The target was the PadR N-terminal domain-containing transcription regulator from Reinekea: MNRCDLIILGQLFSNDQHGYEIKSFVEERELNRWANISVSSIYHRLGWLADHGYIKNKAPSAGKPQRNEYRLTSKGKERLYEQVQQFISGFNDDPRTLGLSFLHVLPTDLAISQLKSHIELLEEDIRHLKRIIRRNKPTATLSPLSPLLNNMSLDHLKVELKYMKAVLDVLSDPDSAAQLTSFFSINE

The starting design was a 64-residue minibinder: MRSAFDRYGASPEFMRRNQTAFLALFHDILYIEAIFRLGREGKATPEQLAAAREFARREGLPER

Predicted structure:
Amino acid sequence: MNRCDLIILGQLFSNDQHGYEIKSFVEERELNRWANISVSSIYHRLGWLADHGYIKNKAPSAGKPQRNEYRLTSKGKERLYEQVQQFISGFNDDPRTLGLSFLHVLPTDLAISQLKSHIELLEEDIRHLKRIIRRNKPTATLSPLSPLLNNMSLDHLKVELKYMKAVLDVLSDPDSAAQLTSFFSINE
Amino acid sequence: MRSAFDRYGASPEFMRRNQTAFLALFHDILYIEAIFRLGREGKATPEQLAAAREFARREGLPER
């Protein structure tokens, strides 16, 4: 799944645009800093999408791709629909659960310290995110999806906080901690 | 013109950890930009335009 293609196709769905307008959209919203989108990739993907018939370069400029104006084709619209569906249905990567499965590798004091640091970060992120959401509280005419996305983000953090605290409780109880590590210490 | 990072006190690391919230903001920006475009075509209600302008004012965003 290519986030850069989604942005390009999504922007052209709204209206025809020049390459520099799509680049400016990415830079002004800082998508290159937090959404894993490279600015240099935008011009490469614009060329690729045009070469493969997903967008049309309406008036090619000699050697200045930022000045090319593009239009979404029917093929490009179909690809946009497919990418939106794939992103919505995308499977979450869960590296934390995999990491927790190997928690026994850490000395118990180190595991406890790491969990406490993570819990503090989650509590701070929750407080910070609540301030951002309160500042951005939608008016009656803004999108009805916005509060759902905000609540989902907070709920994700709260669920993680809940279970990181529960794991800390397991490690802080000597019998539970010993039970966790007894199987894997057989070869000592 | 101030960055989103400066407006929210949010580091890139914070934003990456909390992408859903910043995608919600991104969604809101897309939504108000569509309202402004419809307004130029005479197709947005006064209520829609007033709300979009208030959002843009609060966020330091241009009306385009």

The site was largely helical. The binder's second helix lay against target Phe25 and Trp34, a stretch from Leu121 to Ile132, and the loop and helix from Leu142 to Ser153. Its first and third helices added further contacts. All structures and binding effects described here were computed, not measured.

## Variant 1: Ile29→Gln

Binder Ile29 rested against target Arg29. The calculation was essentially indifferent to the swap, and the parent sequence stayed. Glutamine kept the same contact, suggesting that a branched hydrocarbon was not required here.

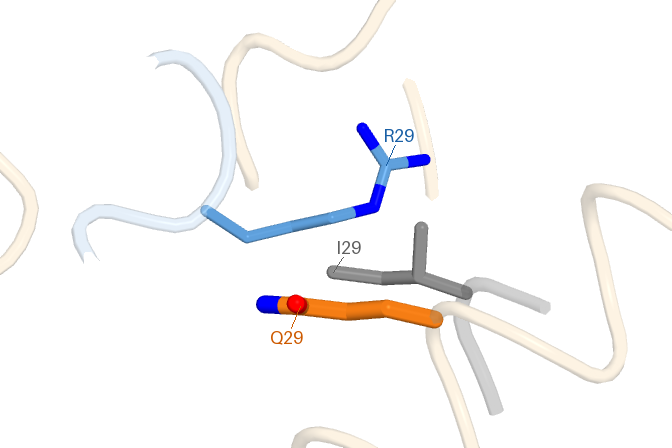
Ile29→Gln beside target Arg29, with the old side chain gray, the new one orange and target residues blue. These views use one predicted model apiece and draw its polar contacts as dashes; the text counts only contacts that most of the models share.

## Variant 2: Ala24→His + Asp28→Thr

Binder Ala24 touched target Leu149, and Asp28 hydrogen-bonded to target Ser146. The pair was disfavored by the calculation, which found no reliable binding geometry. Crowding by histidine or loss of the carboxylate could have been responsible.

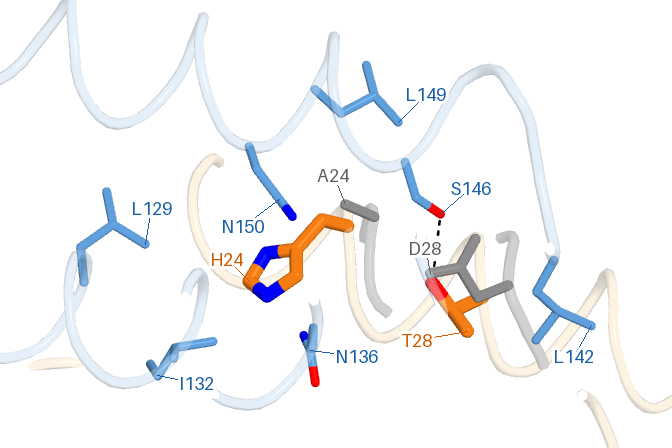
Ala24→His + Asp28→Thr near target Leu142, Ser146 and Leu149.

## Variant 3: Phe14→Ile + Leu30→Thr

Binder Phe14 lay across target Asp125, His128 and Ile132, while Leu30 met target Phe25. This variant was disfavored and could not be placed with confidence. Both swaps shrank nonpolar side chains, so either may have weakened the packing.

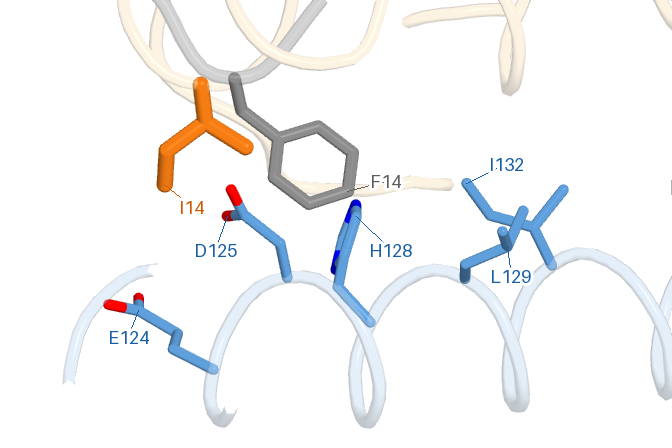
Phe14→Ile near target Asp125, His128 and Ile132.

## Variant 4: Arg16→Glu + Ala21→Phe

Binder Arg16 grazed target Arg33, and Ala21 touched target Leu129. The calculation favored the combination, which became the parent sequence. Glu16 had no persistent partner, whereas Phe21 reached both Leu129 and Ile132 of the target. The ring plausibly covered hydrophobic surface beyond a methyl group's reach, although removing a positive charge near Arg33 may also have helped.

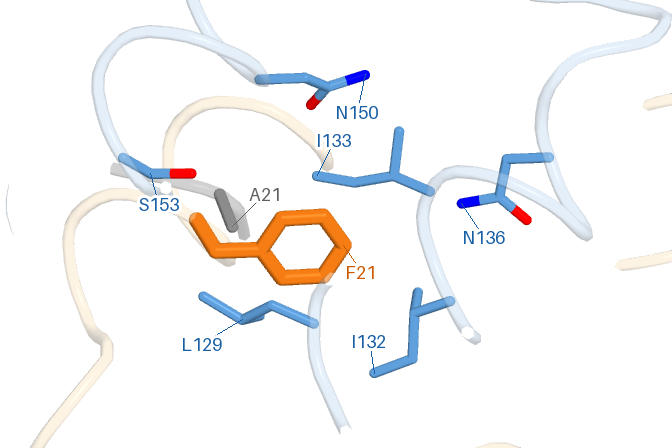
Ala21→Phe among target Leu129, Ile132 and Ile133.

## Variant 5: Ile29→Gln

The swap of binder Ile29, a neighbor of target Arg29, recurred in the new background. It was favored and carried forward. Glutamine again simply lay against Arg29. A polar amide might suit that charged neighbor, but the contacts did not explain why the two backgrounds responded differently.

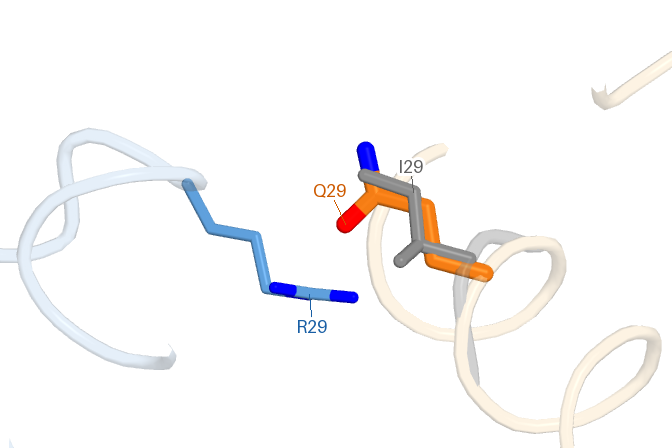
Ile29→Gln next to target Arg29.

## Variant 6: Ala4→Leu

Binder Ala4 hydrogen-bonded to target Glu30 through its backbone. Leucine was favored by the calculation and joined the parent sequence. It kept that bond and added side-chain packing against Glu30, probably the source of some benefit. Elsewhere, binder Tyr8 and Asp28 gained hydrogen bonds to target Asn136 and Thr141, respectively, while some contacts with target Trp34 and Leu142 lapsed.

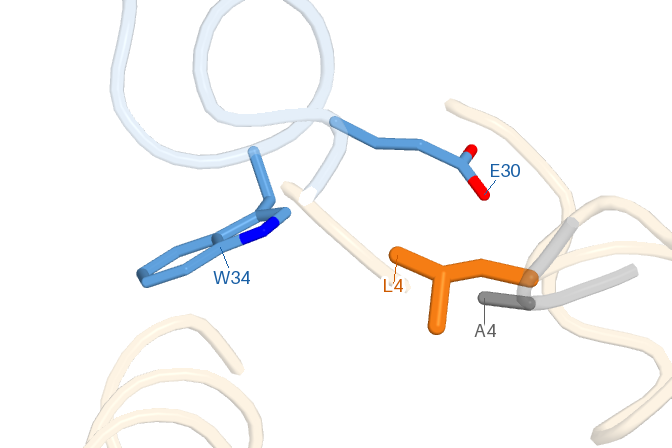
Ala4→Leu near target Glu30 and Trp34.

## Variant 7: Ser3→Arg

Binder Ser3, in a loop, only brushed target Glu30 and Arg33. The calculation disfavored arginine. It formed no salt bridge with Glu30, and binder Met15 lost its contact with Arg33, so the added charge apparently brought disturbance without compensation.

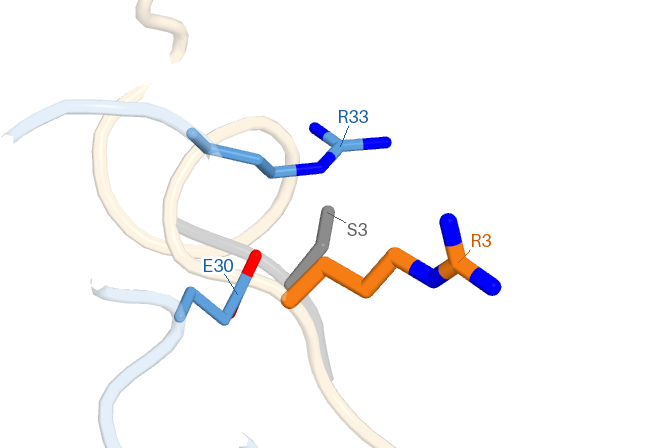
Ser3→Arg beside target Glu30 and Arg33.

## Variant 8: Glu16→Arg + Phe21→Tyr + Leu23→Ala

Binder Glu16 had no regular partner, Phe21 covered target Leu129 and Ile132, and Leu23 leaned on target Trp34. Together the swaps were disfavored. Tyr21 added contact with target Ile133 and a hydrogen bond to target Asn136, Ala23 still touched Trp34, and Arg16 skimmed target Arg33. Binder Asp28 and Tyr31, however, lost target Thr141. That loss, or thinner packing on Trp34, may have outweighed the gains.

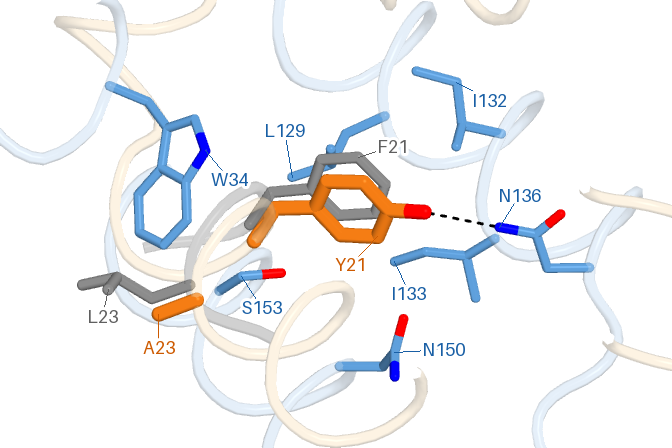
Phe21→Tyr + Leu23→Ala with target Trp34, Leu129, Ile132 and Asn136.

## Variant 9: Met15→Leu

Binder Met15 packed against target Arg33 and Trp34. This conservative swap was strongly disfavored by the calculation. Leucine held neither contact, and the hydrogen bonds to target Asn136 and Thr141 also disappeared. Methionine's long, flexible chain probably reached a surface that branched leucine could not.

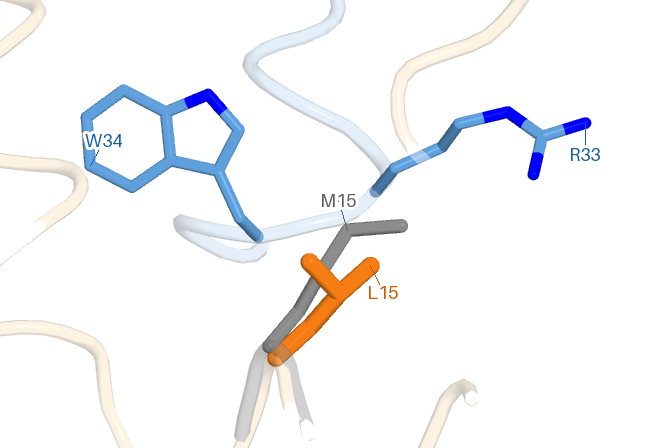
Met15→Leu near target Arg33 and Trp34.

## Variant 10: Asp28→His

Binder Asp28 hydrogen-bonded to target Thr141 and Ser146. The calculation disfavored histidine by a wide margin. It still bonded to Ser146 and reached target Ala140 and the Thr139 backbone, but lost Thr141, as did binder Tyr31. A compact carboxylate seemed better suited to these two hydroxyl groups than a bulkier ring.

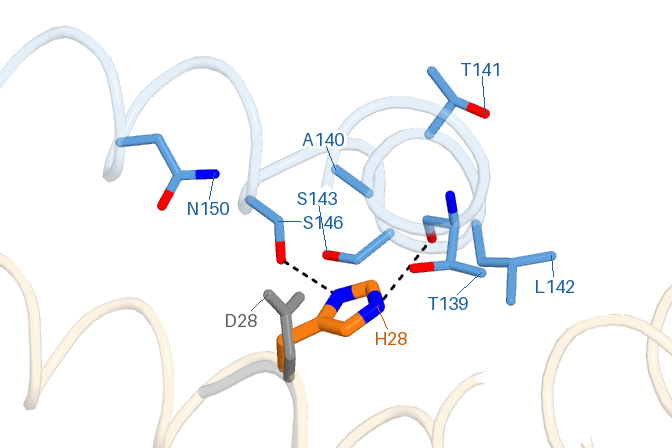
Asp28→His among target Thr139, Ala140, Thr141 and Ser146.

## Variant 11: Glu16→Arg + Phe21→Tyr + Phe26→Ile

Binder Glu16 lacked a stable contact, Phe21 sat on target Leu129 and Ile132, and Phe26 spanned target Phe25, Leu31 and Trp34. The set was disfavored. Arg16 engaged Trp34 and the target's Arg33 backbone, and Tyr21 again bonded to target Asn136, but Ile26 retained only Phe25. Lost aromatic packing was a plausible cause, though the two swaps shared with variant 8 could also have been costly.

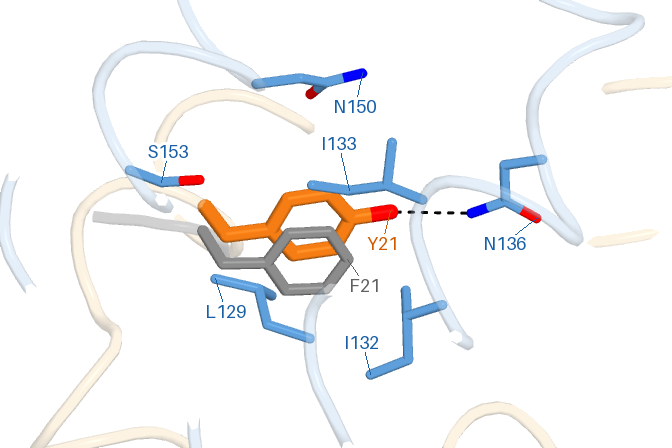
Phe21→Tyr among target Leu129, Ile132, Ile133, Asn136 and Asn150.

## Variant 12: Met1→Arg + Thr20→Met + Leu23→Trp

Binder Met1 scarcely met target Glu28, Thr20 touched target Met152 and Ser153 while hydrogen-bonding to His156, and Leu23 contacted target Trp34. The calculation favored this variant, making it the parent sequence. Met20 traded the hydrogen bond for packing on His156, Trp23 extended from Trp34 to target Ala35, and Arg1 found no lasting partner. Broader nonpolar coverage was the likely advantage, though no swap was tested alone.

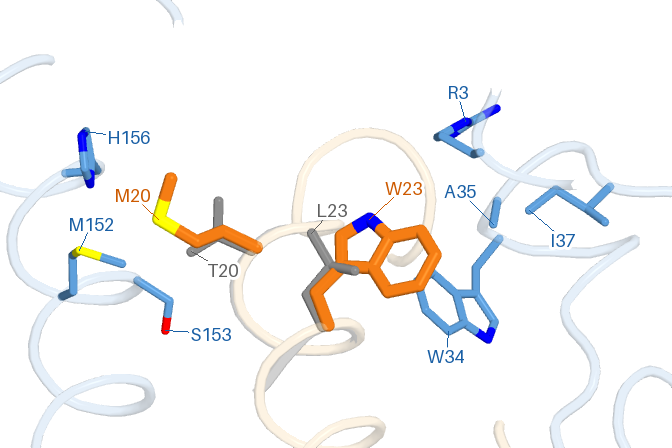
Thr20→Met + Leu23→Trp near target Trp34, Ala35, Met152, Ser153 and His156.

## Variant 13: Tyr8→Lys + Asn18→Asp

Binder Tyr8 packed on target Ile132 and hydrogen-bonded to Asn136 and, through its own backbone, to His128. Binder Asn18 bonded to target Asp125. The pair was heavily disfavored, with no dependable model of the complex. Removing the ring and placing an acid beside Asp125 could each have contributed.

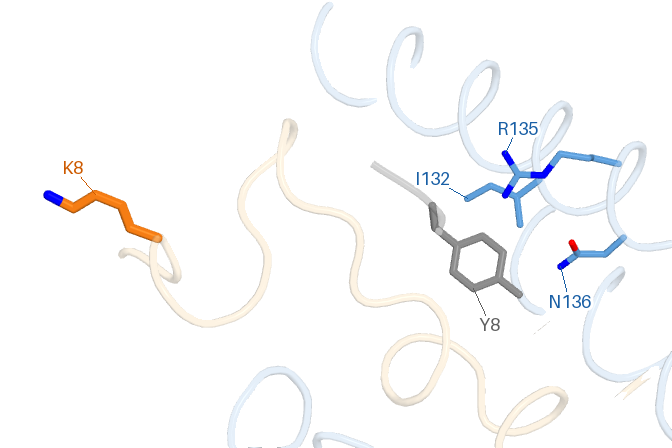
Tyr8→Lys, superimposed on the parent's pose, near target Ile132, Arg135 and Asn136.

## Variant 14: Phe14→Gln + Arg17→Asn + Leu61→Phe

Binder Phe14 covered target Asp125, His128 and Ile132, while Arg17 touched target Leu121 and formed a salt bridge with Asp125. Binder Leu61 only skirted target Glu28 and Arg29. The calculation strongly disfavored the combination. Gln14 bonded to Asp125 but left His128 and Ile132, Asn17 bonded to target Arg96 instead of its former partners, and Phe61 remained peripheral. The new hydrogen bonds probably could not replace a packed ring and an ion pair.

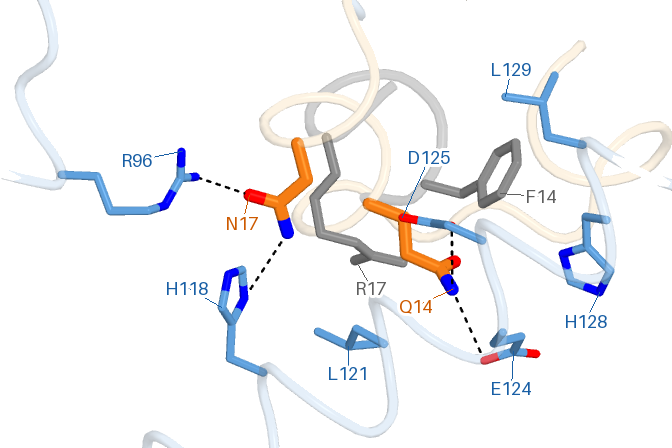
Phe14→Gln + Arg17→Asn near target Arg96, Leu121, Asp125 and His128.

## Variant 15: Asn18→Asp

Binder Asn18, the hydrogen-bond partner of target Asp125, was now swapped alone. Aspartate was disfavored by the calculation. It lost the bond and made only glancing contact with target Leu129, Ser153 and Leu157. The likely reason was that an amide can donate a hydrogen bond to Asp125, whereas a second carboxylate repels it.

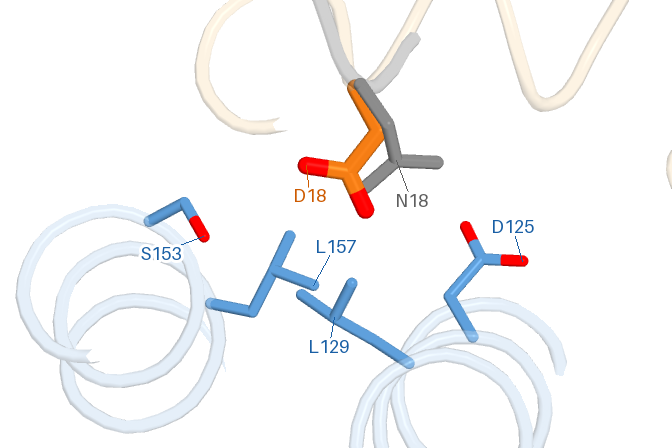
Asn18→Asp among target Asp125, Leu129, Ser153 and Leu157.

## Variant 16: Tyr8→Phe

Binder Tyr8 contacted target His128, Ile132 and Asn136. Removing its hydroxyl was disfavored. Phenylalanine preserved the backbone bond to His128 and the packing on Ile132, losing just the bond to Asn136, which suggested that this bond mattered.

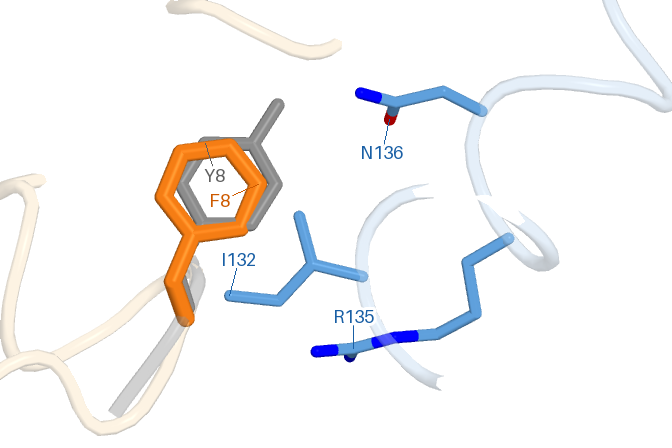
Tyr8→Phe beside target Ile132, Arg135 and Asn136.

## Variant 17: Asn18→Lys + Arg64→Ser

Binder Asn18 bonded to target Asp125, and Arg64 formed a salt bridge with target Glu28. The calculation sharply disfavored this pair. Lys18 formed a salt bridge with Asp125 and touched target Leu157, but Ser64 lost Glu28, and binder Glu54 and Arg58 lost target Thr139. Either a poorly accommodated lysine or the released terminus could have caused the decline.

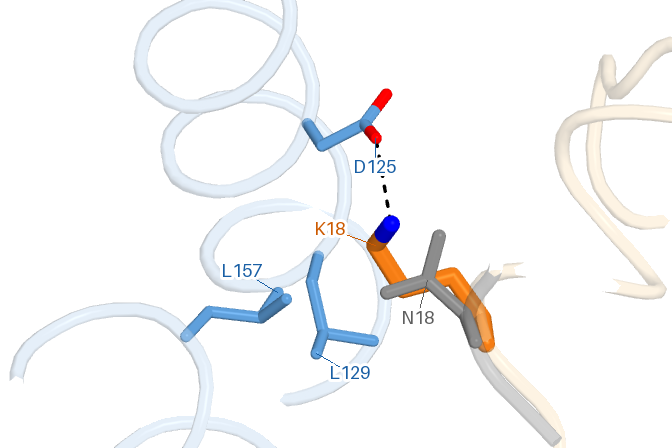
Asn18→Lys near target Asp125, Leu129 and Leu157.

## What the target wanted

Variant 12 was the best design overall, strongly favored over the start and with a confidently predicted interface. It carried Met1→Arg, Ala4→Leu, Arg16→Glu, Thr20→Met, Ala21→Phe, Leu23→Trp and Ile29→Gln: RRSLFDRYGASPEFMERNQMFFWALFHDQLYIEAIFRLGREGKATPEQLAAAREFARREGLPER

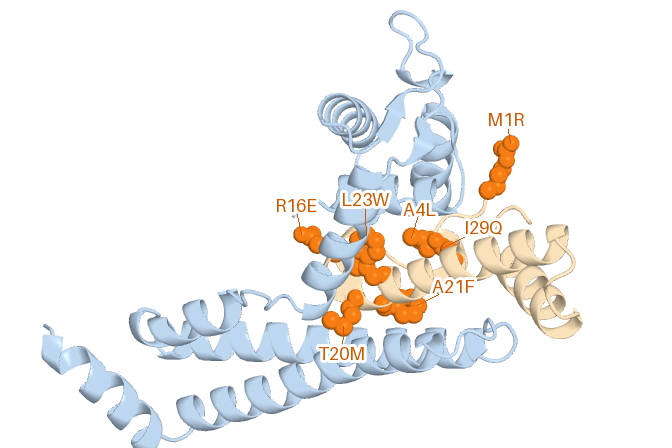
The final complex, with the target pale blue, the binder pale orange and side chains that differ from the start shown as orange spheres.

The predictions favored large nonpolar side chains along the binder's second helix. Phe14 and Phe21 flanked target Ile132, Met20 lay on target Met152 and His156, and Met15, Phe22, Trp23 and Phe26 surrounded target Trp34. Of these, only Met15 was tested singly. Toward the edges, the calculation preferred leucine at binder position 4 and, in one background, glutamine at 29.

Polar positions called for closely matched partners: the Tyr8 hydroxyl for target Asn136, the Asn18 amide for target Asp125, and the Asp28 carboxylate for target Thr141 and Ser146. The salt bridges from binder Arg17 and Arg64 also appeared worth keeping, although both were removed only alongside other swaps.

The predictions argued against arginine at binder position 3, leucine at 15, an acid at 18 and histidine at 28. They also discouraged trading established packing for new polar contacts, since several variants gained a hydrogen bond or salt bridge and were still disfavored.